The surface this binder covers is mostly helical, a stretch of hydrophobic side chains mixed with arginines and bordered by loops. It belongs to an HTH MarR-type domain-containing protein from Notoacmeibacter, and the binder is an 82-residue minibinder with three helices. Every structure and outcome here comes from computation, and nothing has been measured.

Target sequence: MSPYDCDSSIFVVFDLVRAFRSRFEEAVAASSVAVTPAESRVLLDLTKHGPSRQAEIGERLSIGAMSVTGLVDRLERAGFIRREADPHDRRAKCIHLTDASRSVLDEVQSVKQALRERAGRGIDPADYEVYARVIRRMRSNLADDPQPEDALPSNAGSERSNA

Starting binder: SRRRLFMSSPEFRDYYEEARDMYYEDFGPDADDDDDTAAGRMMRLLEELYDAIDDDDDERAQEALLDAMELFAAEMLDFYLD

Co-folded model of the target and the binder:
């Protein structure tokens, strides 16, 4: 087994990231709404998790506090999010999507879907899903944090994990 | 001992600089290095890389950089694959 195959695979993975990013930026720049990948991640995170504090967004996306502030400020200035007082803690602000973000989110999701379909051409969908799962596990392993993956489906039903 | 100066390769240097720039654009240079998040691990890997370069230790530098590129790629691909 050639050791250079391992080195080749990481360069190929990085080239894949570069290709995805380049195509995403081209497609978004051609649209009526321009957002960066980082800004899009914030908007999509809010779609998935609902109204959230800025620190929660940063933690979920692994984005530093000042960089999250910059992203949120730009998105607020563009009218895609707003800050509102948390009804359970008047000193805290929660970040909400606005109605204006809907068309941007639709465009971002359409671009992502097209990129996924293009990248997956000729690939068995089951293999594509395995690859996605492997990448997420590699991320967890490299974060130097033992993940309790053996406990993932530990609750019969979904009462605890849905809270 | 004939260590490869992995970091001196033009191809490798181009990949490193581009990965670093994309990481900072997406995660910010102020990523928290004090916990077990992907951002914290990335900062520690970059510190390990720079220390290995200063020590002229190509094996340690290559290992740290490959780990950092794999972590970075995993973080970035998650956005596109989801």
């Amino acid at each position: 087994m050639s050791p250079y195959d391992c080195d080749s695979s990481i360069f190929v993975v990085f080239d894949l990231v570069r290709a995805f990013r380049s195509r995403f930026e081209e497609a978004v720049a051609a649209s009526s709404v321009a957002v960066t990948p980082a800004e899009s991640r914030v908007l999509l995170d809010l779609t998935k998790h609902g109204p959230s504090r800025q620190a929660e967004i940063g933690e979920r996306l692994s984005i530093g506090a000042m960089s999250v502030t910059g992203l949120v400020d730009r998105l607020e200035r563009a009218g895609f999010i707003r800050r509102e007082a948390d009804p359970h803690d008047r000193r805290a602000k929660c970040i909400h999507l606005t109605d204006a973000s809907r068309s941007v989110l639709d465009e971002v999701q359409s671009v992502k879907q097209a990129l996924r379909e293009r990248a997956g051409r000729g690939i068995d969908p089951a293999d594509y899903e395995v690859y996605a799962r492997v990448i997420r596990r590699m991320r967890s392993n490299l974060a130097d944090d033992p993940q309790p993956e053996d406990a993932l489906p530990s609750n019969a039903g979904s009462e605890r994990s849905n809270a | 001992s004939r260590r490869r100066l992995f970091m001196s390769s033009p191809e490798f240097r181009d990949y490193y600089e581009e990965a670093r720039d994309m990481y900072y654009e997406d995660f910010g240079p102020d990523a928290d290095d004090d916990d077990d998040t992907a951002a914290g691990r990335m900062m520690r890997l970059l510190e390990e890389l720079y220390d290995a370069i200063d020590d002229d230790d190509d094996e340690r530098a290559q290992e740290a950089l490959l780990d950092a590129m794999e972590l970075f790629a995993a973080e970035m691909l998650d956005f596109y694959l989801d």

Each design makes one or more replacements in the binder and is compared with the best design so far, which at first is the starting sequence.

What does D26F, in the binder's first helix, do? It is predicted to stabilize the complex greatly, and is carried forward. The aspartate forms a salt bridge with target R21, whereas the phenylalanine lies against target R41 and hydrogen-bonds to it through its backbone. Binder E25 also gains a backbone hydrogen bond with target A38. An aromatic ring can rest along an arginine side chain, and this new seating probably outweighs the lost charge pair.

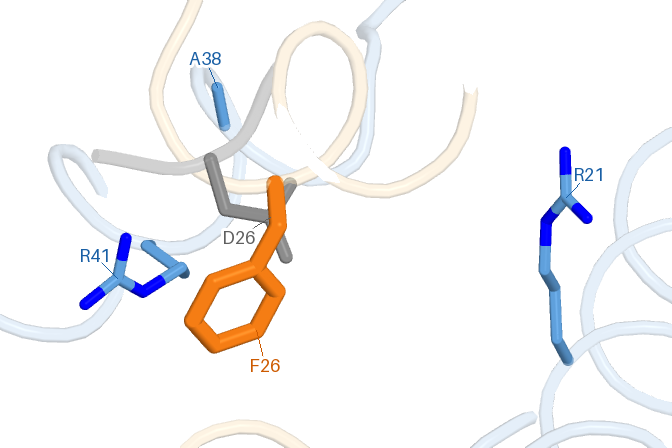
D26F is shown with target R21, A38 and R41, with the old side chain gray, the new one orange and target residues blue, as in all the close-ups. Each close-up shows one of several predicted models, with close polar atoms joined by dashes; a bond that most other predictions lack is treated as absent in the text.

How does P29E, in the loop after that helix, fare? Computed binding goes down, so proline stays. Proline rests against target R74, while glutamate only grazes it and forms no salt bridge despite the opposite charge. Binder F6 and M7 also lose contact with target F11.

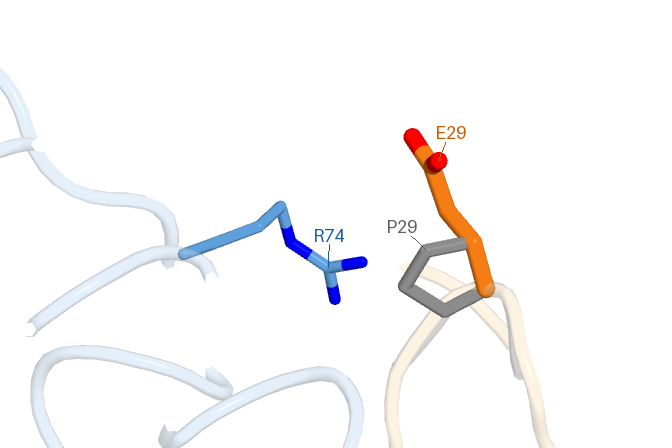
P29E is shown beside target R74.

What follows from D78T, in the third helix? Computed binding is about the same, and the replacement is not kept. Threonine touches target R139 just as aspartate does, so this contact does not seem to need a negative charge.

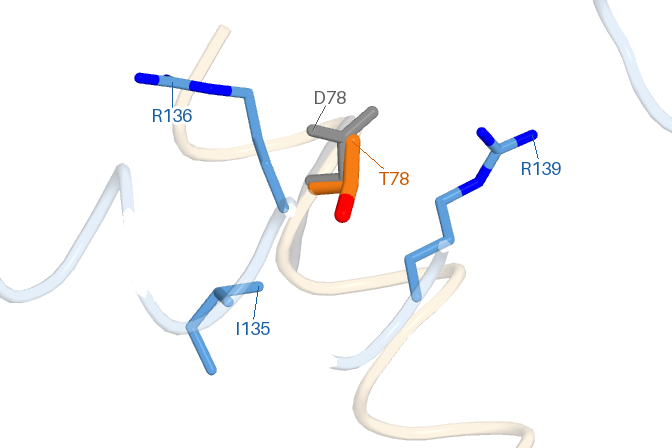
D78T is shown with target I135, R136 and R139.

What about R3A/E18Y, near the N terminus and in the first helix? The pair is predicted to destabilize the complex severely, and is dropped. Position 3 has no lasting contact with the target either way. Tyrosine at 18 touches target F14, R18 and R21 and hydrogen-bonds to R21, but gives up glutamate's salt bridge with R18. That loss may matter, though this design cannot separate the two replacements.

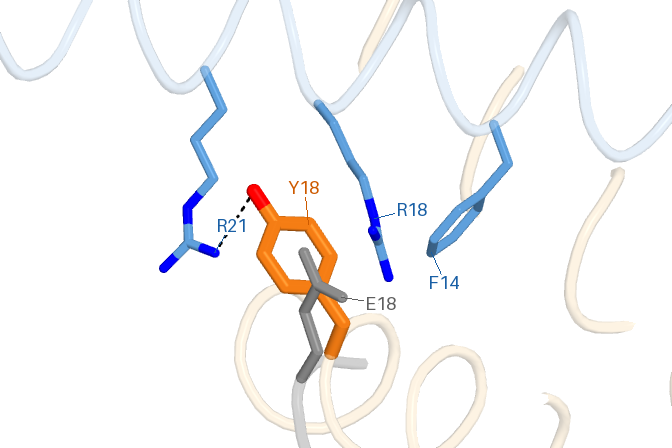
E18Y is shown with target F14, R18 and R21.

Does D78T/F79W, near the end of the third helix, change anything? Computed binding holds roughly level, and neither replacement is taken up. Threonine again touches target R139. Tryptophan keeps phenylalanine's contacts with target F24, R41 and K112 and also reaches L44. Since D78T alone is neutral, the larger ring appears to be tolerated without adding much.

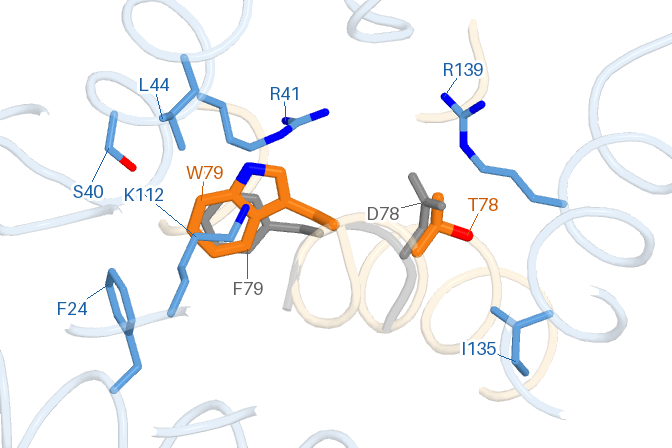
D78T/F79W is shown with target F24, S40, R41, L44, K112, I135 and R139.

What happens with A39G, in the second helix? Computed binding drops sharply, so alanine remains. Glycine keeps the backbone hydrogen bond with target S62 but has no methyl group to set against target I63. Neighboring binder A38 loses its own backbone bond with S62. The missing methyl and glycine's flexibility probably loosen the hold on this target loop.

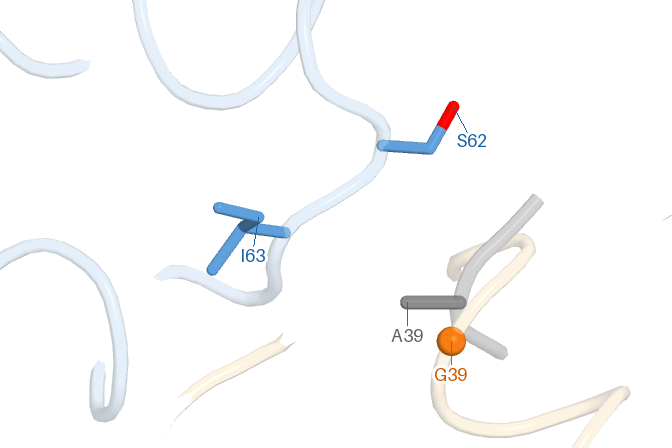
A39G is shown with target S62 and I63.

How does the binder's loop respond to P29V? Valine is predicted to destabilize the complex greatly, and is discarded. It touches target S67 in place of R74. With both glutamate and valine faring worse than proline, a plausible inference is that proline's restricted backbone helps shape the loop.

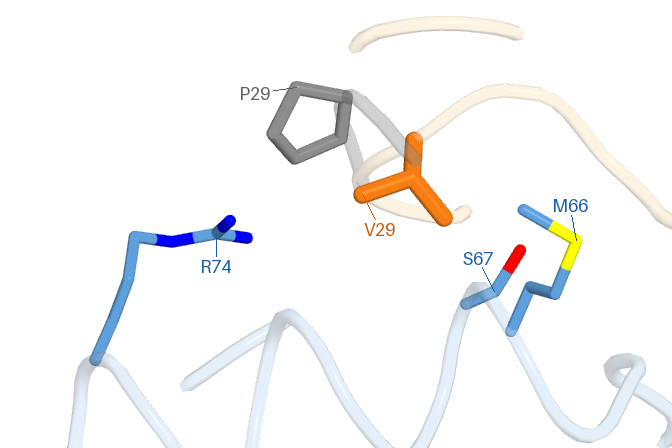
P29V is shown with target M66, S67 and R74.

What is the effect of Y15L, in the first helix? Computed binding hardly moves, and tyrosine is retained. Its ring lies against target F11 and F14, whereas leucine merely brushes target R18. New salt bridges, from binder D78 to target R136 and binder D82 to target K48, may compensate, or the ring may contribute little.

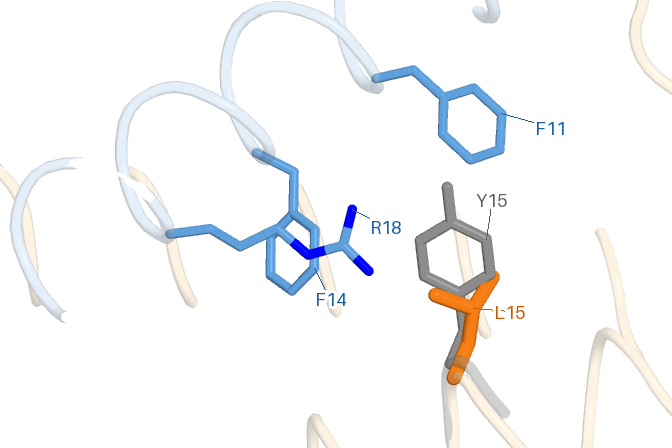
Y15L is shown with target F11, F14 and R18.

Where does R3F/F6L, in the N-terminal segment, lead? Computed binding falls steeply, and both are set aside. Position 3 still makes no lasting contact, and leucine at 6 loses phenylalanine's contact with target F11. Farther away, binder A39 loses its hold on target S62 and I63. The pose seems to shift, but neither replacement can be singled out as the cause.

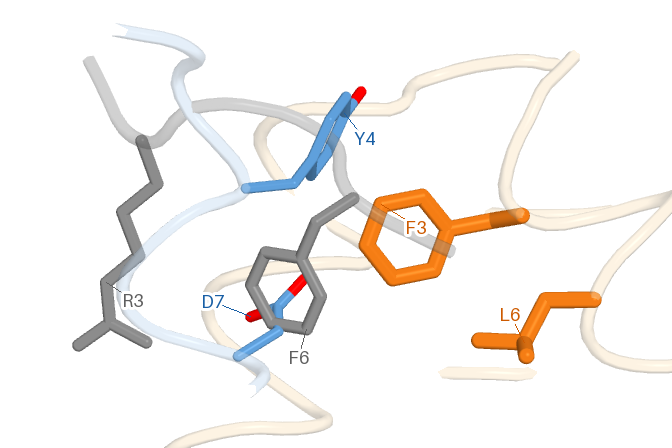
R3F/F6L is shown with target Y4 and D7, with the old binder laid onto the new pose.

What comes of F72M/A73S, in the third helix? Together they are predicted to stabilize the complex, and both are carried forward. Methionine loses phenylalanine's contact with target F14, and serine, like alanine, only skims target V13 and V17, now with F14 as well. These contacts do not explain the gain. The first helix may settle better, since binder E18 now meets target F14 and binder M22 meets target V17 and R18.

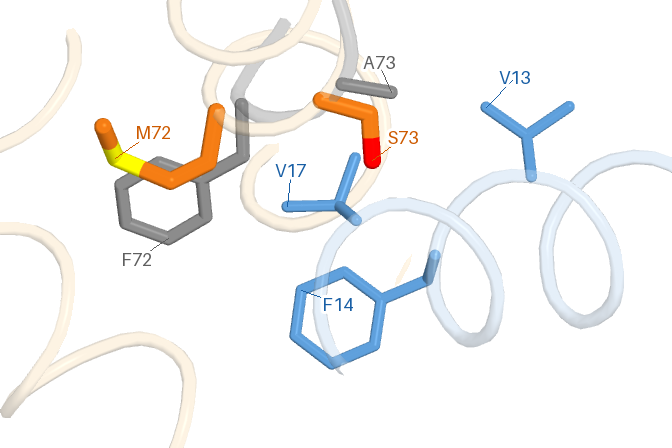
F72M/A73S is shown with target V13, F14 and V17.

How does G28L/F79Q/D82Q, spanning the first loop and the C-terminal end, compare? Computed binding goes down, and none is kept. Leucine at 28 gains contacts with target I63, L71 and S67, where glycine has only glancing ones. Glutamine at 79 hydrogen-bonds to target R41 but loses the ring's packing against target F24, R41, L44 and K112. Position 82 loses a backbone hydrogen bond to target R116. Removing the ring is a likely cost, though it is not isolated.

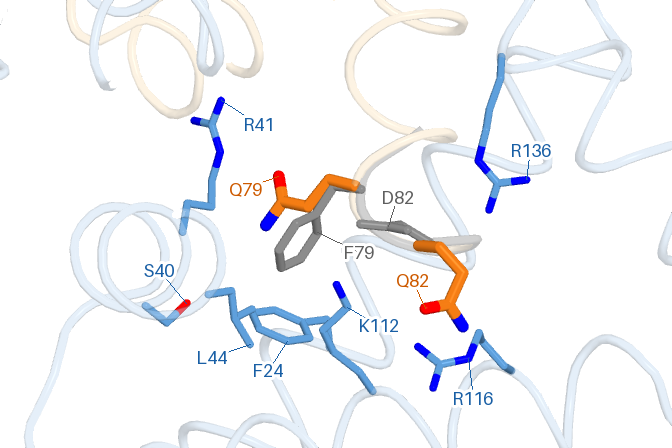
F79Q/D82Q is shown with target F24, S40, R41, L44, K112, R116 and R136.

What does E25S/T37S, in the first helix and the following loop, bring? It is predicted to destabilize the complex, and is not adopted. Serine at 25 replaces a close like-charge encounter with target E25 by a hydrogen bond, but loses a salt bridge with target R21 and contact with P37. Serine at 37 touches target S62 and I63 as threonine does. Nearby, binder D32 loses hydrogen bonds to target G64 and S67, so a looser grip on that region may be responsible.

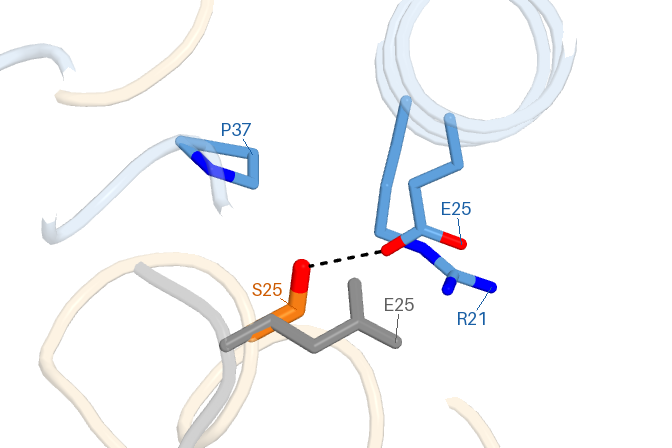
E25S is shown with target R21, E25 and P37.

And A19L/E25S/F79W, across the first and third helices? Computed binding goes up, and all three are carried forward. Leucine at 19 sits against target F14, which alanine scarcely reaches. Serine at 25 sheds both the salt bridge with target R21 and the repulsion from target E25, keeping the backbone bond with target A38. Tryptophan preserves phenylalanine's contacts. Fuller hydrophobic cover of F14 is a reasonable explanation, but no replacement is tested alone, and E25S has now appeared in both a loss and a gain.

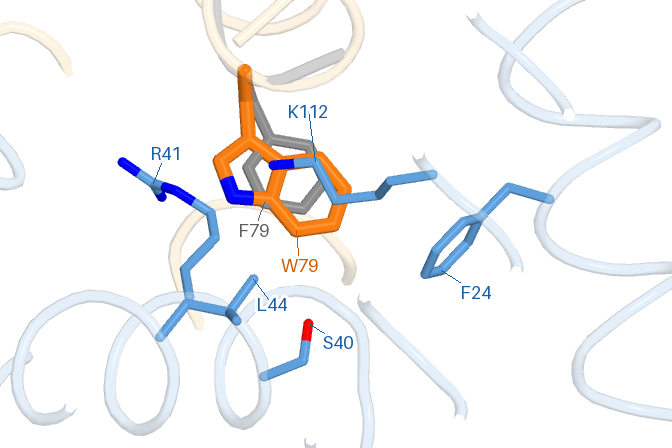
F79W is shown with target F24, S40, R41, L44 and K112.

What does M22Q do in the first helix? Glutamine is predicted to destabilize the complex, so methionine stays. Methionine lies against both target F14 and R21, while glutamine keeps only F14. A flexible nonpolar chain probably suits the space between an aromatic ring and an arginine's hydrocarbon stem better than an amide does.

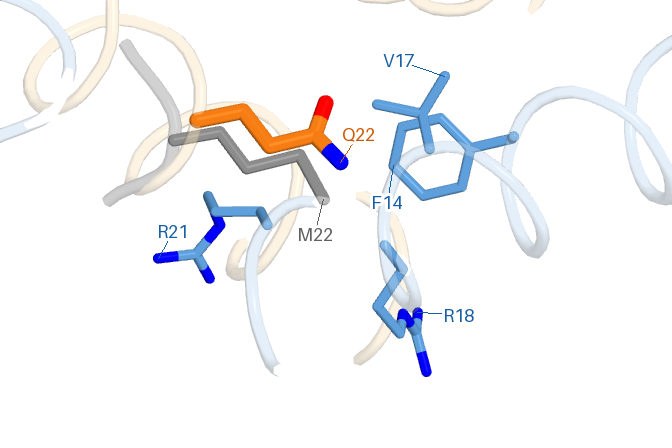
M22Q is shown with target F14, V17, R18 and R21.

How does E18A, in the same helix, turn out? Computed binding goes down, and glutamate is retained. Alanine still touches target F14 but cannot form the salt bridge with target R18. Binder D14 pairs with that arginine instead, apparently without making up the loss. As a lone replacement, this supports a role for the charge at 18.

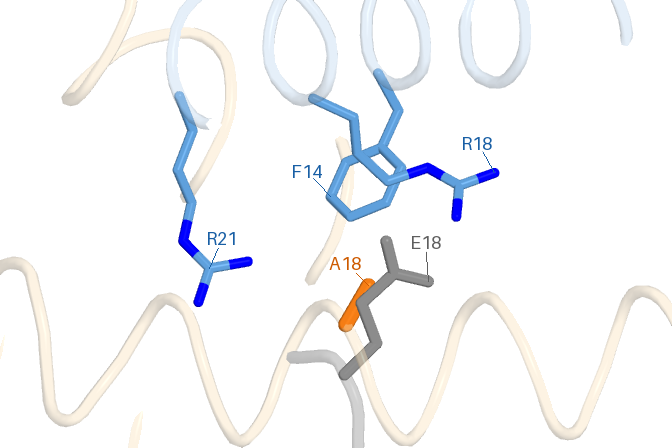
E18A is shown with target F14, R18 and R21.

What results from E18M/A74K/E75D, in the first and third helices? A large fall in computed binding follows, and none is kept. Methionine touches target F14 and R18 but again forfeits the salt bridge. Lysine at 74 and aspartate at 75 both lose contact with target R139, including glutamate's salt bridge. Lysine may be repelled by the arginine and aspartate may be too short to reach it, but their shares of the loss are unknown.

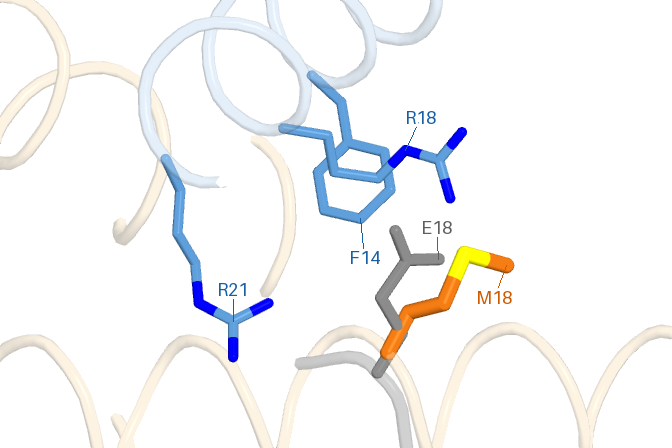
E18M is shown with target F14, R18 and R21.

The best design overall carries A19L/E25S/D26F/F72M/A73S/F79W. Its computed binding is far above that of the start, and its interface is predicted with confidence.

Final binder: SRRRLFMSSPEFRDYYEELRDMYYSFFGPDADDDDDTAAGRMMRLLEELYDAIDDDDDERAQEALLDAMELMSAEMLDWYLD

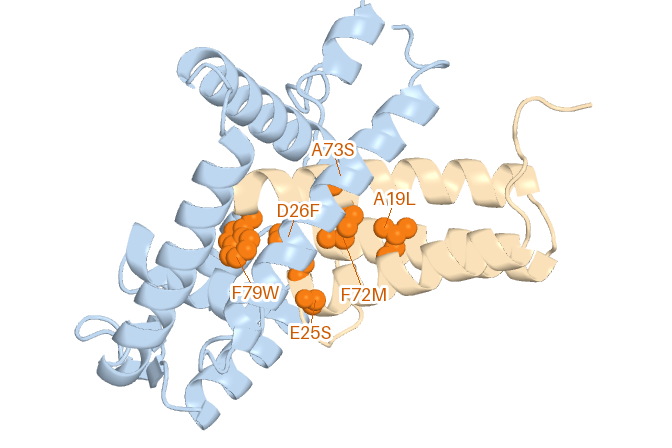
The whole final complex is shown with the target pale blue, the binder pale orange and the side chains that differ from the start as orange spheres.

For this target, the predictions favor hydrophobic cover with well-placed acids beside it. In the binder's first helix, they favor phenylalanine at 26 against target R41, methionine at 22 between target F14 and R21, and glutamate at 18 paired with target R18. Leucine at 19 against target F14 belongs to a favorable combination. Proline suits binder position 29, and alanine at 39 helps hold the target loop at S62 and I63.

In the third helix, the predictions favor an aromatic ring at 79, either phenylalanine or tryptophan, against target F24, R41, L44 and K112. Binder M76, L77, Y80 and L81 cover the adjoining patch around target V17, F20 and I135, though they are never varied. Binder A74 and E75 face target R139 and are best left as they are, on evidence from a combined change, while positions 15 and 78 each tolerate the alternative tried. The predictions argue against glycine at 39, glutamate or valine at 29, an amide at 22 or probably 79, and losing the negative charge at 18.